# Design review of a minibinder against a DUF952 domain-containing protein

The starting design was a helical minibinder of 77 residues that sat with its first and third helices against the target, a DUF952 domain-containing protein.

Target sequence: MKFYHATTKEAAASIQKDGVLKAGPFGEVFLCRSPLDACKFLIIRGVLQVSVFEVNLKRSEVTESHDHSEGFFQCKAYTHDGDIAVSGRVPVQTYDFQNLVRGYKL

Starting design: SSPSERRAALARILMEFILLRVKYLVMLVRRAGRGSPRVDQLDRDGERLKRDFERGKIPTDEGFRRAAVIMQGLLAQ

The two are predicted to dock like this:
């Protein structure tokens, strides 16, 4: 199954170098079922330049996350225990949302 | 679709995510114990903006402008 991880432009450079999504401080990697759903979690923190990586995992390798409000975010999120090798080192999508808002501070 | 149409579609999607960020900031301010009548008014302003935008009453650029004012108010809390 295909899952998507959104991250900062800066962290994307490390992922492209290493070929790996590193687990966070709690030992998990957060994933969504679409690139734009993954972007939501960056945009709510004010990150407007977002890179999206694809991974291929079995459904048994992820756990549905309930750390977020599904009604609020309008999407499901998943976690993987430990690091994940990316399907490709180039992001499958990059978004420059900052260019869309021009001079507004959002 | 044309580059202009793709940019417009992405801008509408971004506006939806910015409205989500407004709700998220309200939640964070309240959880930090910084709720107030001003935060309640900013929350109502965000809900009104969301309804007006979803109903097509507001162009996307005006939506960004109004959301920026609301978020600056929330971030000052």
């Amino acid at each position: 199954m295909k899952f998507y991880h959104a991250t900062t432009k800066e962290a994307a450079a490390s992922i492209q170098k290493d070929g790996v999504l590193k687990a966070g401080p709690f030992g998990e990697v957060f994933l969504c079922r679409s690139p734009l759903d993954a972007c939501k979690f960056l945009i709510i923190r004010g990150v407007l330049q977002v890179s999206v990586f694809e991974v291929n995992l079995k459904r048994s390798e992820v756990t549905e996350s309930h750390d977020h409000s599904e009604g609020f975010f309008q999407c499901k999120a998943y976690t993987h225990d430990g690091d994940i090798a990316v399907s490709g080192r180039v992001p499958v999508q990059t978004y420059d949302f900052q260019n869309l808002v021009r001079g507004y501070k959002l | 679709s044309s580059p202009s149409e793709r940019r417009a579609a992405l801008a509408r999607i971004l506006m939806e995510f910015i409205l989500l960020r407004v709700k998220y900031l309200v939640m964070l301010v309240r959880r930090a114990g910084r709720g107030s009548p001003r935060v309640d008014q900013l929350d109502r302003d965000g809900e009104r903006l969301k309804r007006d935008f979803e109903r097509g009453k507001i162009p996307t650029d005006e939506g960004f402008r109004r959301a920026a004012v609301i978020m600056q108010g929330l971030l000052a809390q």

On binder helix 1, Leu10, Leu14 and Phe17 covered a nonpolar surface that included target Leu36, Ile43, Phe97 and Leu100. Further along, binder Leu20 and Arg21 met the region around target Ile44. Helix 3 lay against target Val101 and the loop carrying Tyr104 and Leu106.

All structures and binding changes were computed predictions, not measurements. Each mutant was made from and compared with the reference, meaning the best design up to that point.

1. Leucine 20, on helix 1 against target Ile44, Phe72 and Phe73, was mutated to glutamate. Predicted affinity fell far below that of the reference. No reliable bound arrangement emerged, probably because a carboxylate is costly to bury among nonpolar side chains.

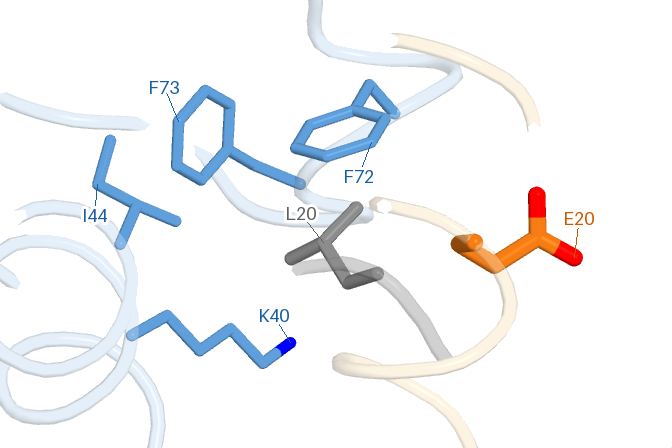
Leucine 20 (gray) to glutamate (orange), with target Lys40, Ile44, Phe72 and Phe73 (blue). Dashes in these pictures mark polar contacts in a single prediction; the description keeps to bonds found in a majority of the models.

2. Leucine 14 to phenylalanine was paired with phenylalanine 17 to methionine. Leu14 had touched target Ile43, Phe97 and Leu100, and Phe17 had touched target Leu36, Lys40 and Ile43. The mutant's computed affinity came out ahead, and it became the reference. Both positions kept their partners, while Phe14 added target Leu48 and Val101 and Met17 added target Cys39. Fuller packing may have outweighed the loss of binder Arg21's hydrogen bond to target Ile44 and binder Tyr24's contact with target Phe72. Neither mutation could be credited alone.

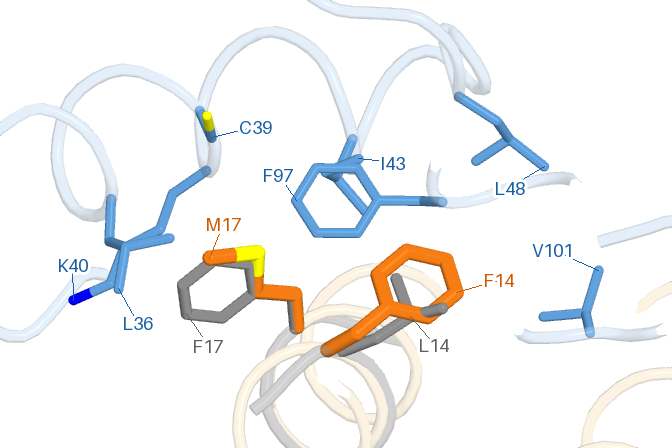
Leucine 14 to phenylalanine and phenylalanine 17 to methionine, with target Cys39, Ile43, Leu48 and Val101.

3. The binder was altered by phenylalanine 14 to tryptophan, replacing a ring seated among target Ile43, Leu48, Phe97, Leu100 and Val101. Its modelled grip loosened greatly. Trp14 no longer reached Ile43 or Leu48, and binder Leu10 and Met17 also lost contacts, suggesting that the larger ring fitted poorly and displaced the helix.

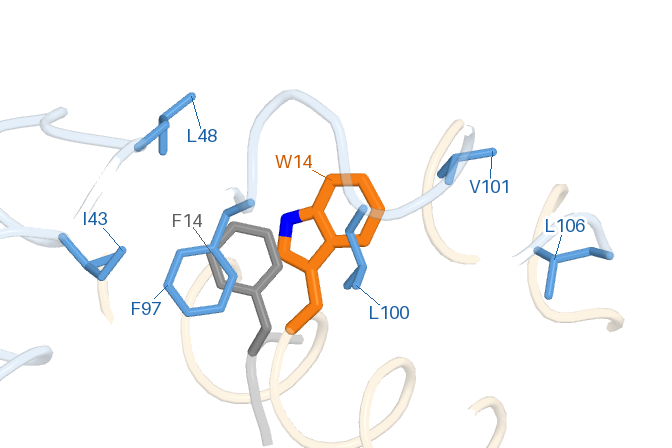
Phenylalanine 14 to tryptophan, with target Ile43, Leu48, Phe97 and Val101.

4. Here isoleucine 13 to threonine was examined, at a helix 1 position resting on target Leu36. Predicted binding was enhanced, and the mutation was carried forward. Thr13 only grazed Leu36, so the contacts did not explain the gain.

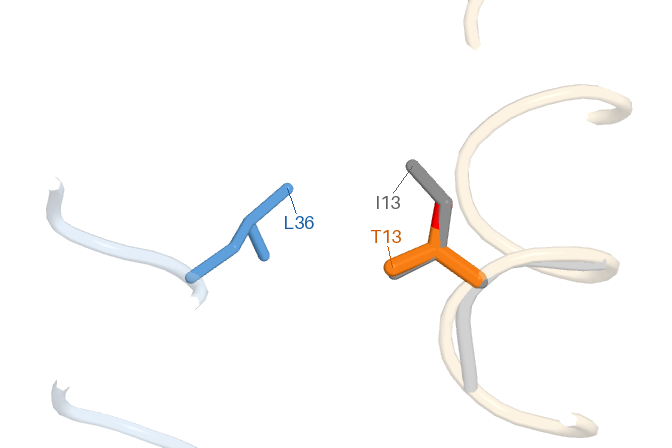
Isoleucine 13 to threonine, with target Leu36.

5. Arginine 7, which lay against target Leu100 near the start of helix 1, was mutated to serine. The mutant behaved as a weaker binder in the prediction. Ser7 made no consistent contact, and binder Leu10 lost target Phe97. Serine was perhaps too short to cover this edge of the interface.

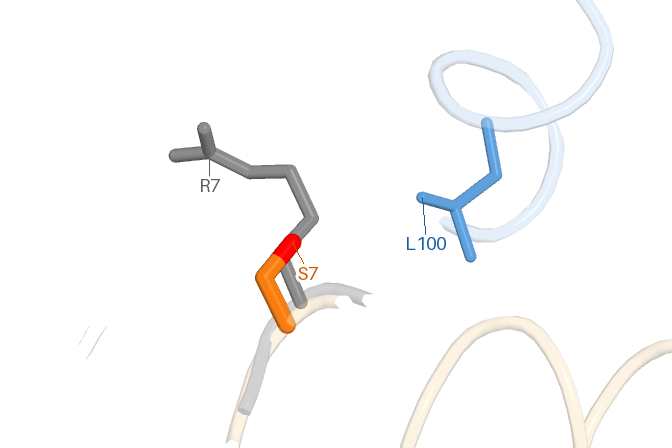
Arginine 7 to serine, with target Leu100.

6. Phenylalanine 14 to tyrosine was combined with phenylalanine 64 to tryptophan on helix 3. Both original rings had touched target Val101 and Leu106, with Phe14 also meeting target Ile43, Leu48 and Phe97, and Phe64 meeting target Tyr104. Owing to the pair, the modelled complex weakened sharply. The binder could not be placed with confidence. A buried hydroxyl, an oversized ring or both could have been responsible.

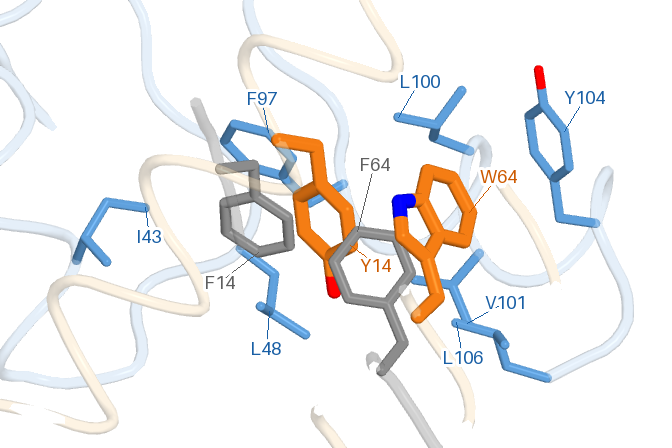
Phenylalanine 14 to tyrosine and phenylalanine 64 to tryptophan, with target Ile43, Phe97, Val101 and Tyr104.

7. Arginine 21 on helix 1 was mutated to tyrosine. The arginine had hydrogen-bonded to the backbone of target Ile44 and Leu106 while lying against Ile44 and Gly46. Expected affinity was greatly diminished versus the reference. The binding geometry became uncertain, plausibly because tyrosine could not reproduce the guanidinium group's bridge between separate stretches of backbone.

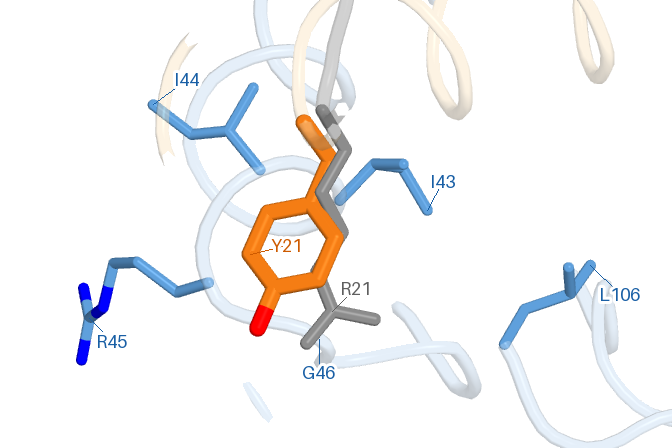
Arginine 21 to tyrosine, overlaid on the reference pose, with target Ile44, Gly46 and Leu106.

8. Arginine 21 to leucine replaced the same link between target Ile44 and Leu106 with a compact nonpolar side chain. Set against the reference, computed affinity came out far behind. Again no dependable placement was found. Leucine's side chain cannot donate hydrogen bonds, which suggested that this site needed more than nonpolar contact.

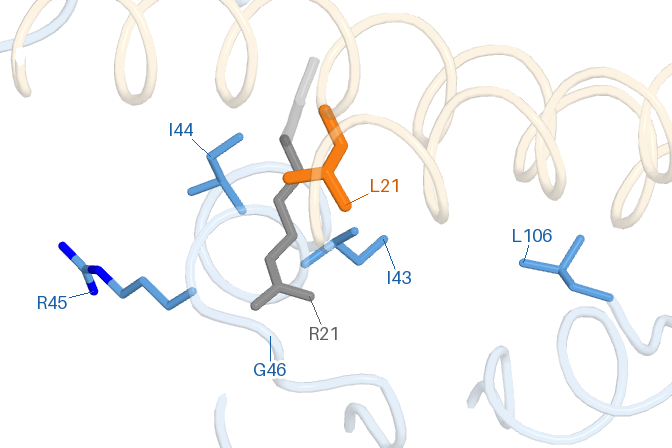
Arginine 21 to leucine, with target Ile44, Gly46 and Leu106.

9. The binder was altered by leucine 10 to glutamine and aspartate 61 to leucine. Leu10 had nestled against target Tyr95, Phe97 and Leu100, whereas Asp61 on helix 3 had only brushed target Arg102 and Tyr104. The predicted grip became much looser. Gln10 merely skimmed target Thr94, Tyr95 and Phe97, Leu61 hardly reached target Leu100 and Tyr104, and binder Phe64 shifted from Tyr104 to Leu100. Lost nonpolar packing at position 10 was a likely cause, although neither mutation was tested alone.

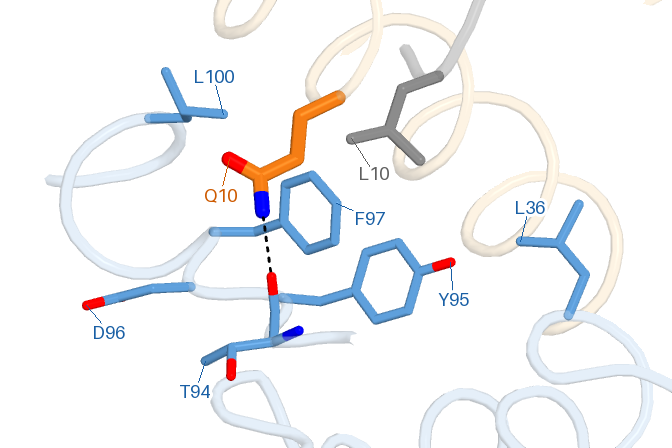
Leucine 10 to glutamine, with target Thr94, Tyr95, Phe97 and Leu100.

10. Here arginine 7 to glutamate was examined, reversing the charge of the residue lying on target Leu100. Predicted binding was essentially unaffected, and the reference stayed. Glu7 touched Leu100 only lightly. Taken with the serine mutant, this suggested that side-chain length or helix propensity mattered more than positive charge.

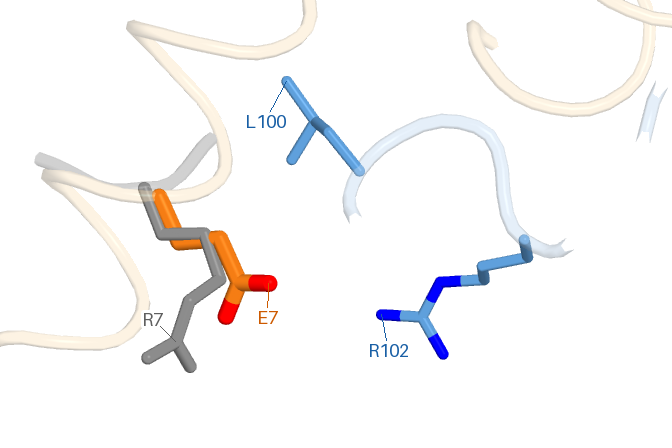
Arginine 7 to glutamate, with target Leu100 and Arg102.

11. Leucine 20 to glutamate was tried on the current reference, where the leucine touched target Lys40 and Phe72. The mutant was modelled as a severely compromised binder. It had no well-defined position on the target. Any attraction to Lys40 apparently failed to repay the loss of nonpolar contact.

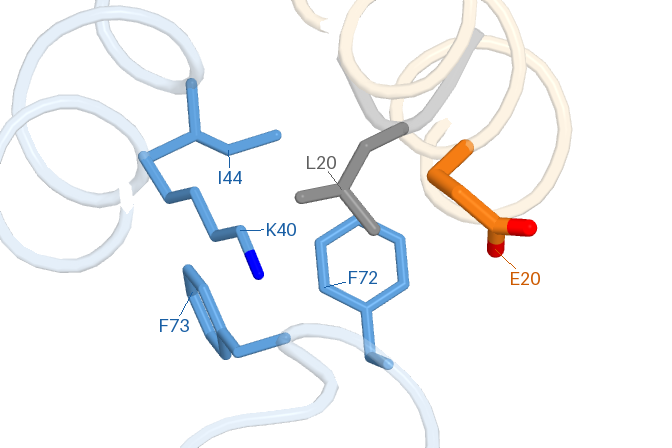
Leucine 20 to glutamate, with target Lys40, Ile44, Phe72 and Phe73.

12. Phenylalanine 14 to methionine accompanied leucine 20 to tyrosine. Phe14 had occupied the pocket formed by target Ile43, Leu48, Phe97, Val101 and Leu106, and Leu20 had met target Lys40 and Phe72. With these mutations, the predicted complex weakened greatly. Tyr20 added target Ile44 and Phe73 and a hydrogen bond to the Phe72 backbone, but Met14 lay against target Asp96, Phe97 and Leu100. Binder Leu10, Met17 and Arg21 also lost contacts. Vacating much of the pocket may have cost more than the tyrosine supplied, though their effects were not separated.

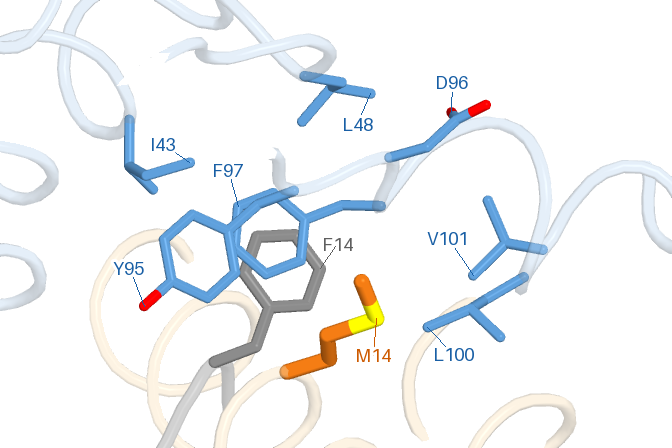
Phenylalanine 14 to methionine, with target Ile43, Leu48, Asp96, Phe97 and Leu100.

13. Phenylalanine 64, against target Val101, Tyr104 and Leu106, was mutated to leucine. Computed affinity was diminished versus the reference. Leu64 touched only target Leu100, which binder Leu10 no longer contacted. The smaller side chain probably lacked the reach and flat face needed to engage the target's terminal loop.

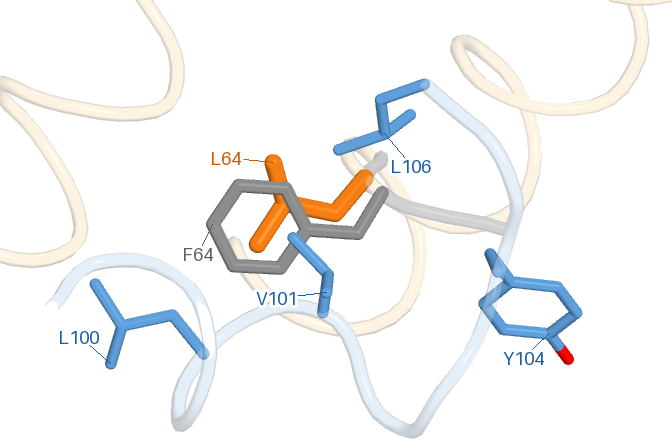
Phenylalanine 64 to leucine, with target Leu100, Val101, Tyr104 and Leu106.

14. Methionine 71, on helix 3 beside target Leu106, was mutated to isoleucine. Predicted affinity came out ahead, making this mutant the reference. Ile71 kept the Leu106 contact, while binder Asp61 gained a hydrogen bond to target Tyr104 and binder Gln72 settled against target Lys105. The stiffer, branched side chain may have seated helix 3 better along the loop.

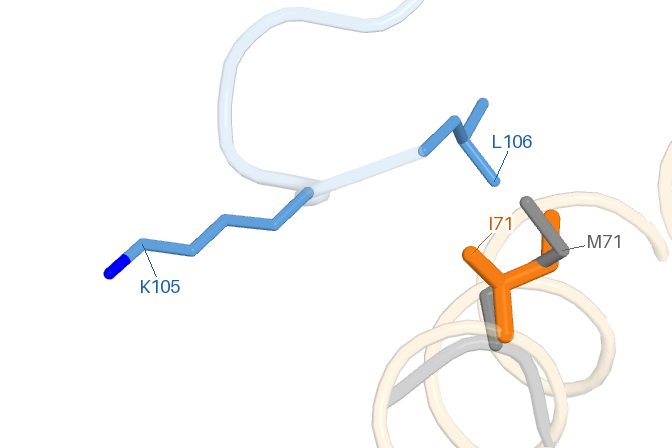
Methionine 71 to isoleucine, with target Lys105 and Leu106.

15. The binder was altered by methionine 17 to leucine, where the methionine had spanned target Leu36, Cys39, Lys40 and Ile43. Its expected grip loosened. Leu17 kept Lys40 and Ile43 and picked up target Phe97, but lost Leu36 and Cys39. Methionine's longer, unbranched chain seemed better able to follow this target helix.

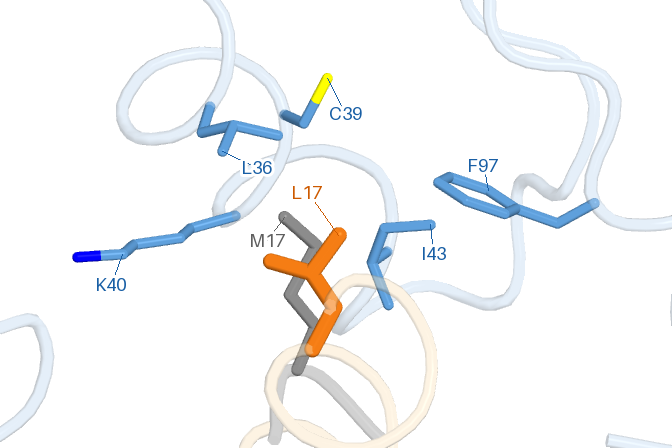
Methionine 17 to leucine, with target Leu36, Cys39, Lys40, Ile43 and Phe97.

16. Here phenylalanine 14 to methionine was examined with methionine 17 to leucine. The original residues had filled the pocket around target Leu48 and covered the target helix from Leu36 to Ile43, respectively. Modelled binding was greatly diminished. Met14 retained only target Phe97 and Leu100, and Leu17 sat as in the preceding mutant. The loss exceeded that from Leu17 alone, pointing to a need for the ring at position 14.

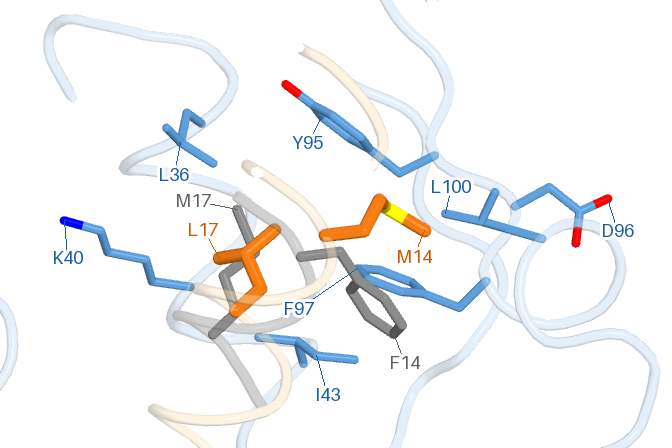
Phenylalanine 14 to methionine and methionine 17 to leucine, with target Leu36, Ile43, Phe97 and Leu100.

17. Lysine 23, on helix 1 against target Phe72, was mutated to arginine. The mutant was predicted to bind about as well as the reference and was not carried forward. Arg23 kept the Phe72 contact, although binder Thr13 lost target Leu36. Either long, basic side chain could apparently lie along the ring.

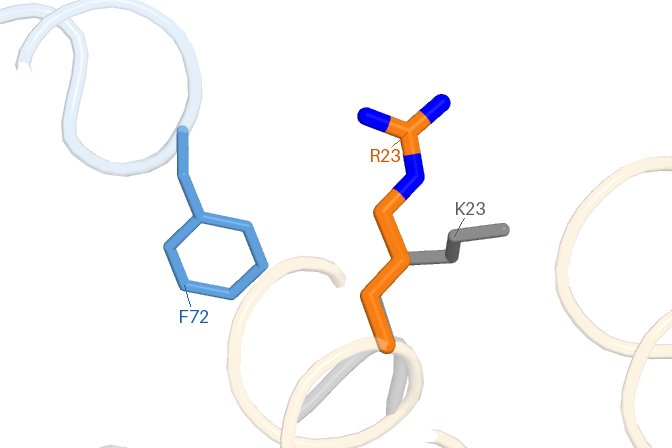
Lysine 23 to arginine, with target Phe72.

The best design was mutant 14, which was predicted to bind far better than the start. It carried leucine 14 to phenylalanine, phenylalanine 17 to methionine, isoleucine 13 to threonine and methionine 71 to isoleucine, and its interface was modelled with confidence.

Final design: SSPSERRAALARTFMEMILLRVKYLVMLVRRAGRGSPRVDQLDRDGERLKRDFERGKIPTDEGFRRAAVIIQGLLAQ

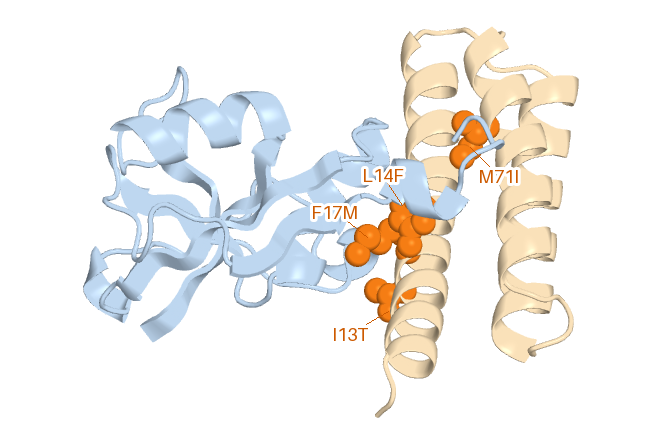
The whole final complex, with the target pale blue, the binder pale orange and the side chains that differ from the start as orange spheres.

The predictions favored a nonpolar core on binder helix 1. Phenylalanine at 14 suited the pocket lined by target Ile43, Leu48, Phe97 and Val101, and methionine at 17 suited the helix around target Cys39. Leucines at 10 and 20 flanked them, and Arg21 tied the binder to the backbone of target Ile44 and Leu106. On helix 3, the predictions favored phenylalanine at 64 and isoleucine at 71, facing target Tyr104 and Leu106. The binder's edges were more tolerant, with threonine preferred to isoleucine at 13, arginine or glutamate accepted at 7, and lysine or arginine at 23.

The predictions argued most strongly against tryptophan at binder position 14, glutamate at 20, and tyrosine or leucine at 21, and less strongly against serine at 7 and leucine at 17 or 64. Methionine or tyrosine at 14, glutamine at 10 and tryptophan at 64 also looked unfavorable, but that evidence came only from paired mutations.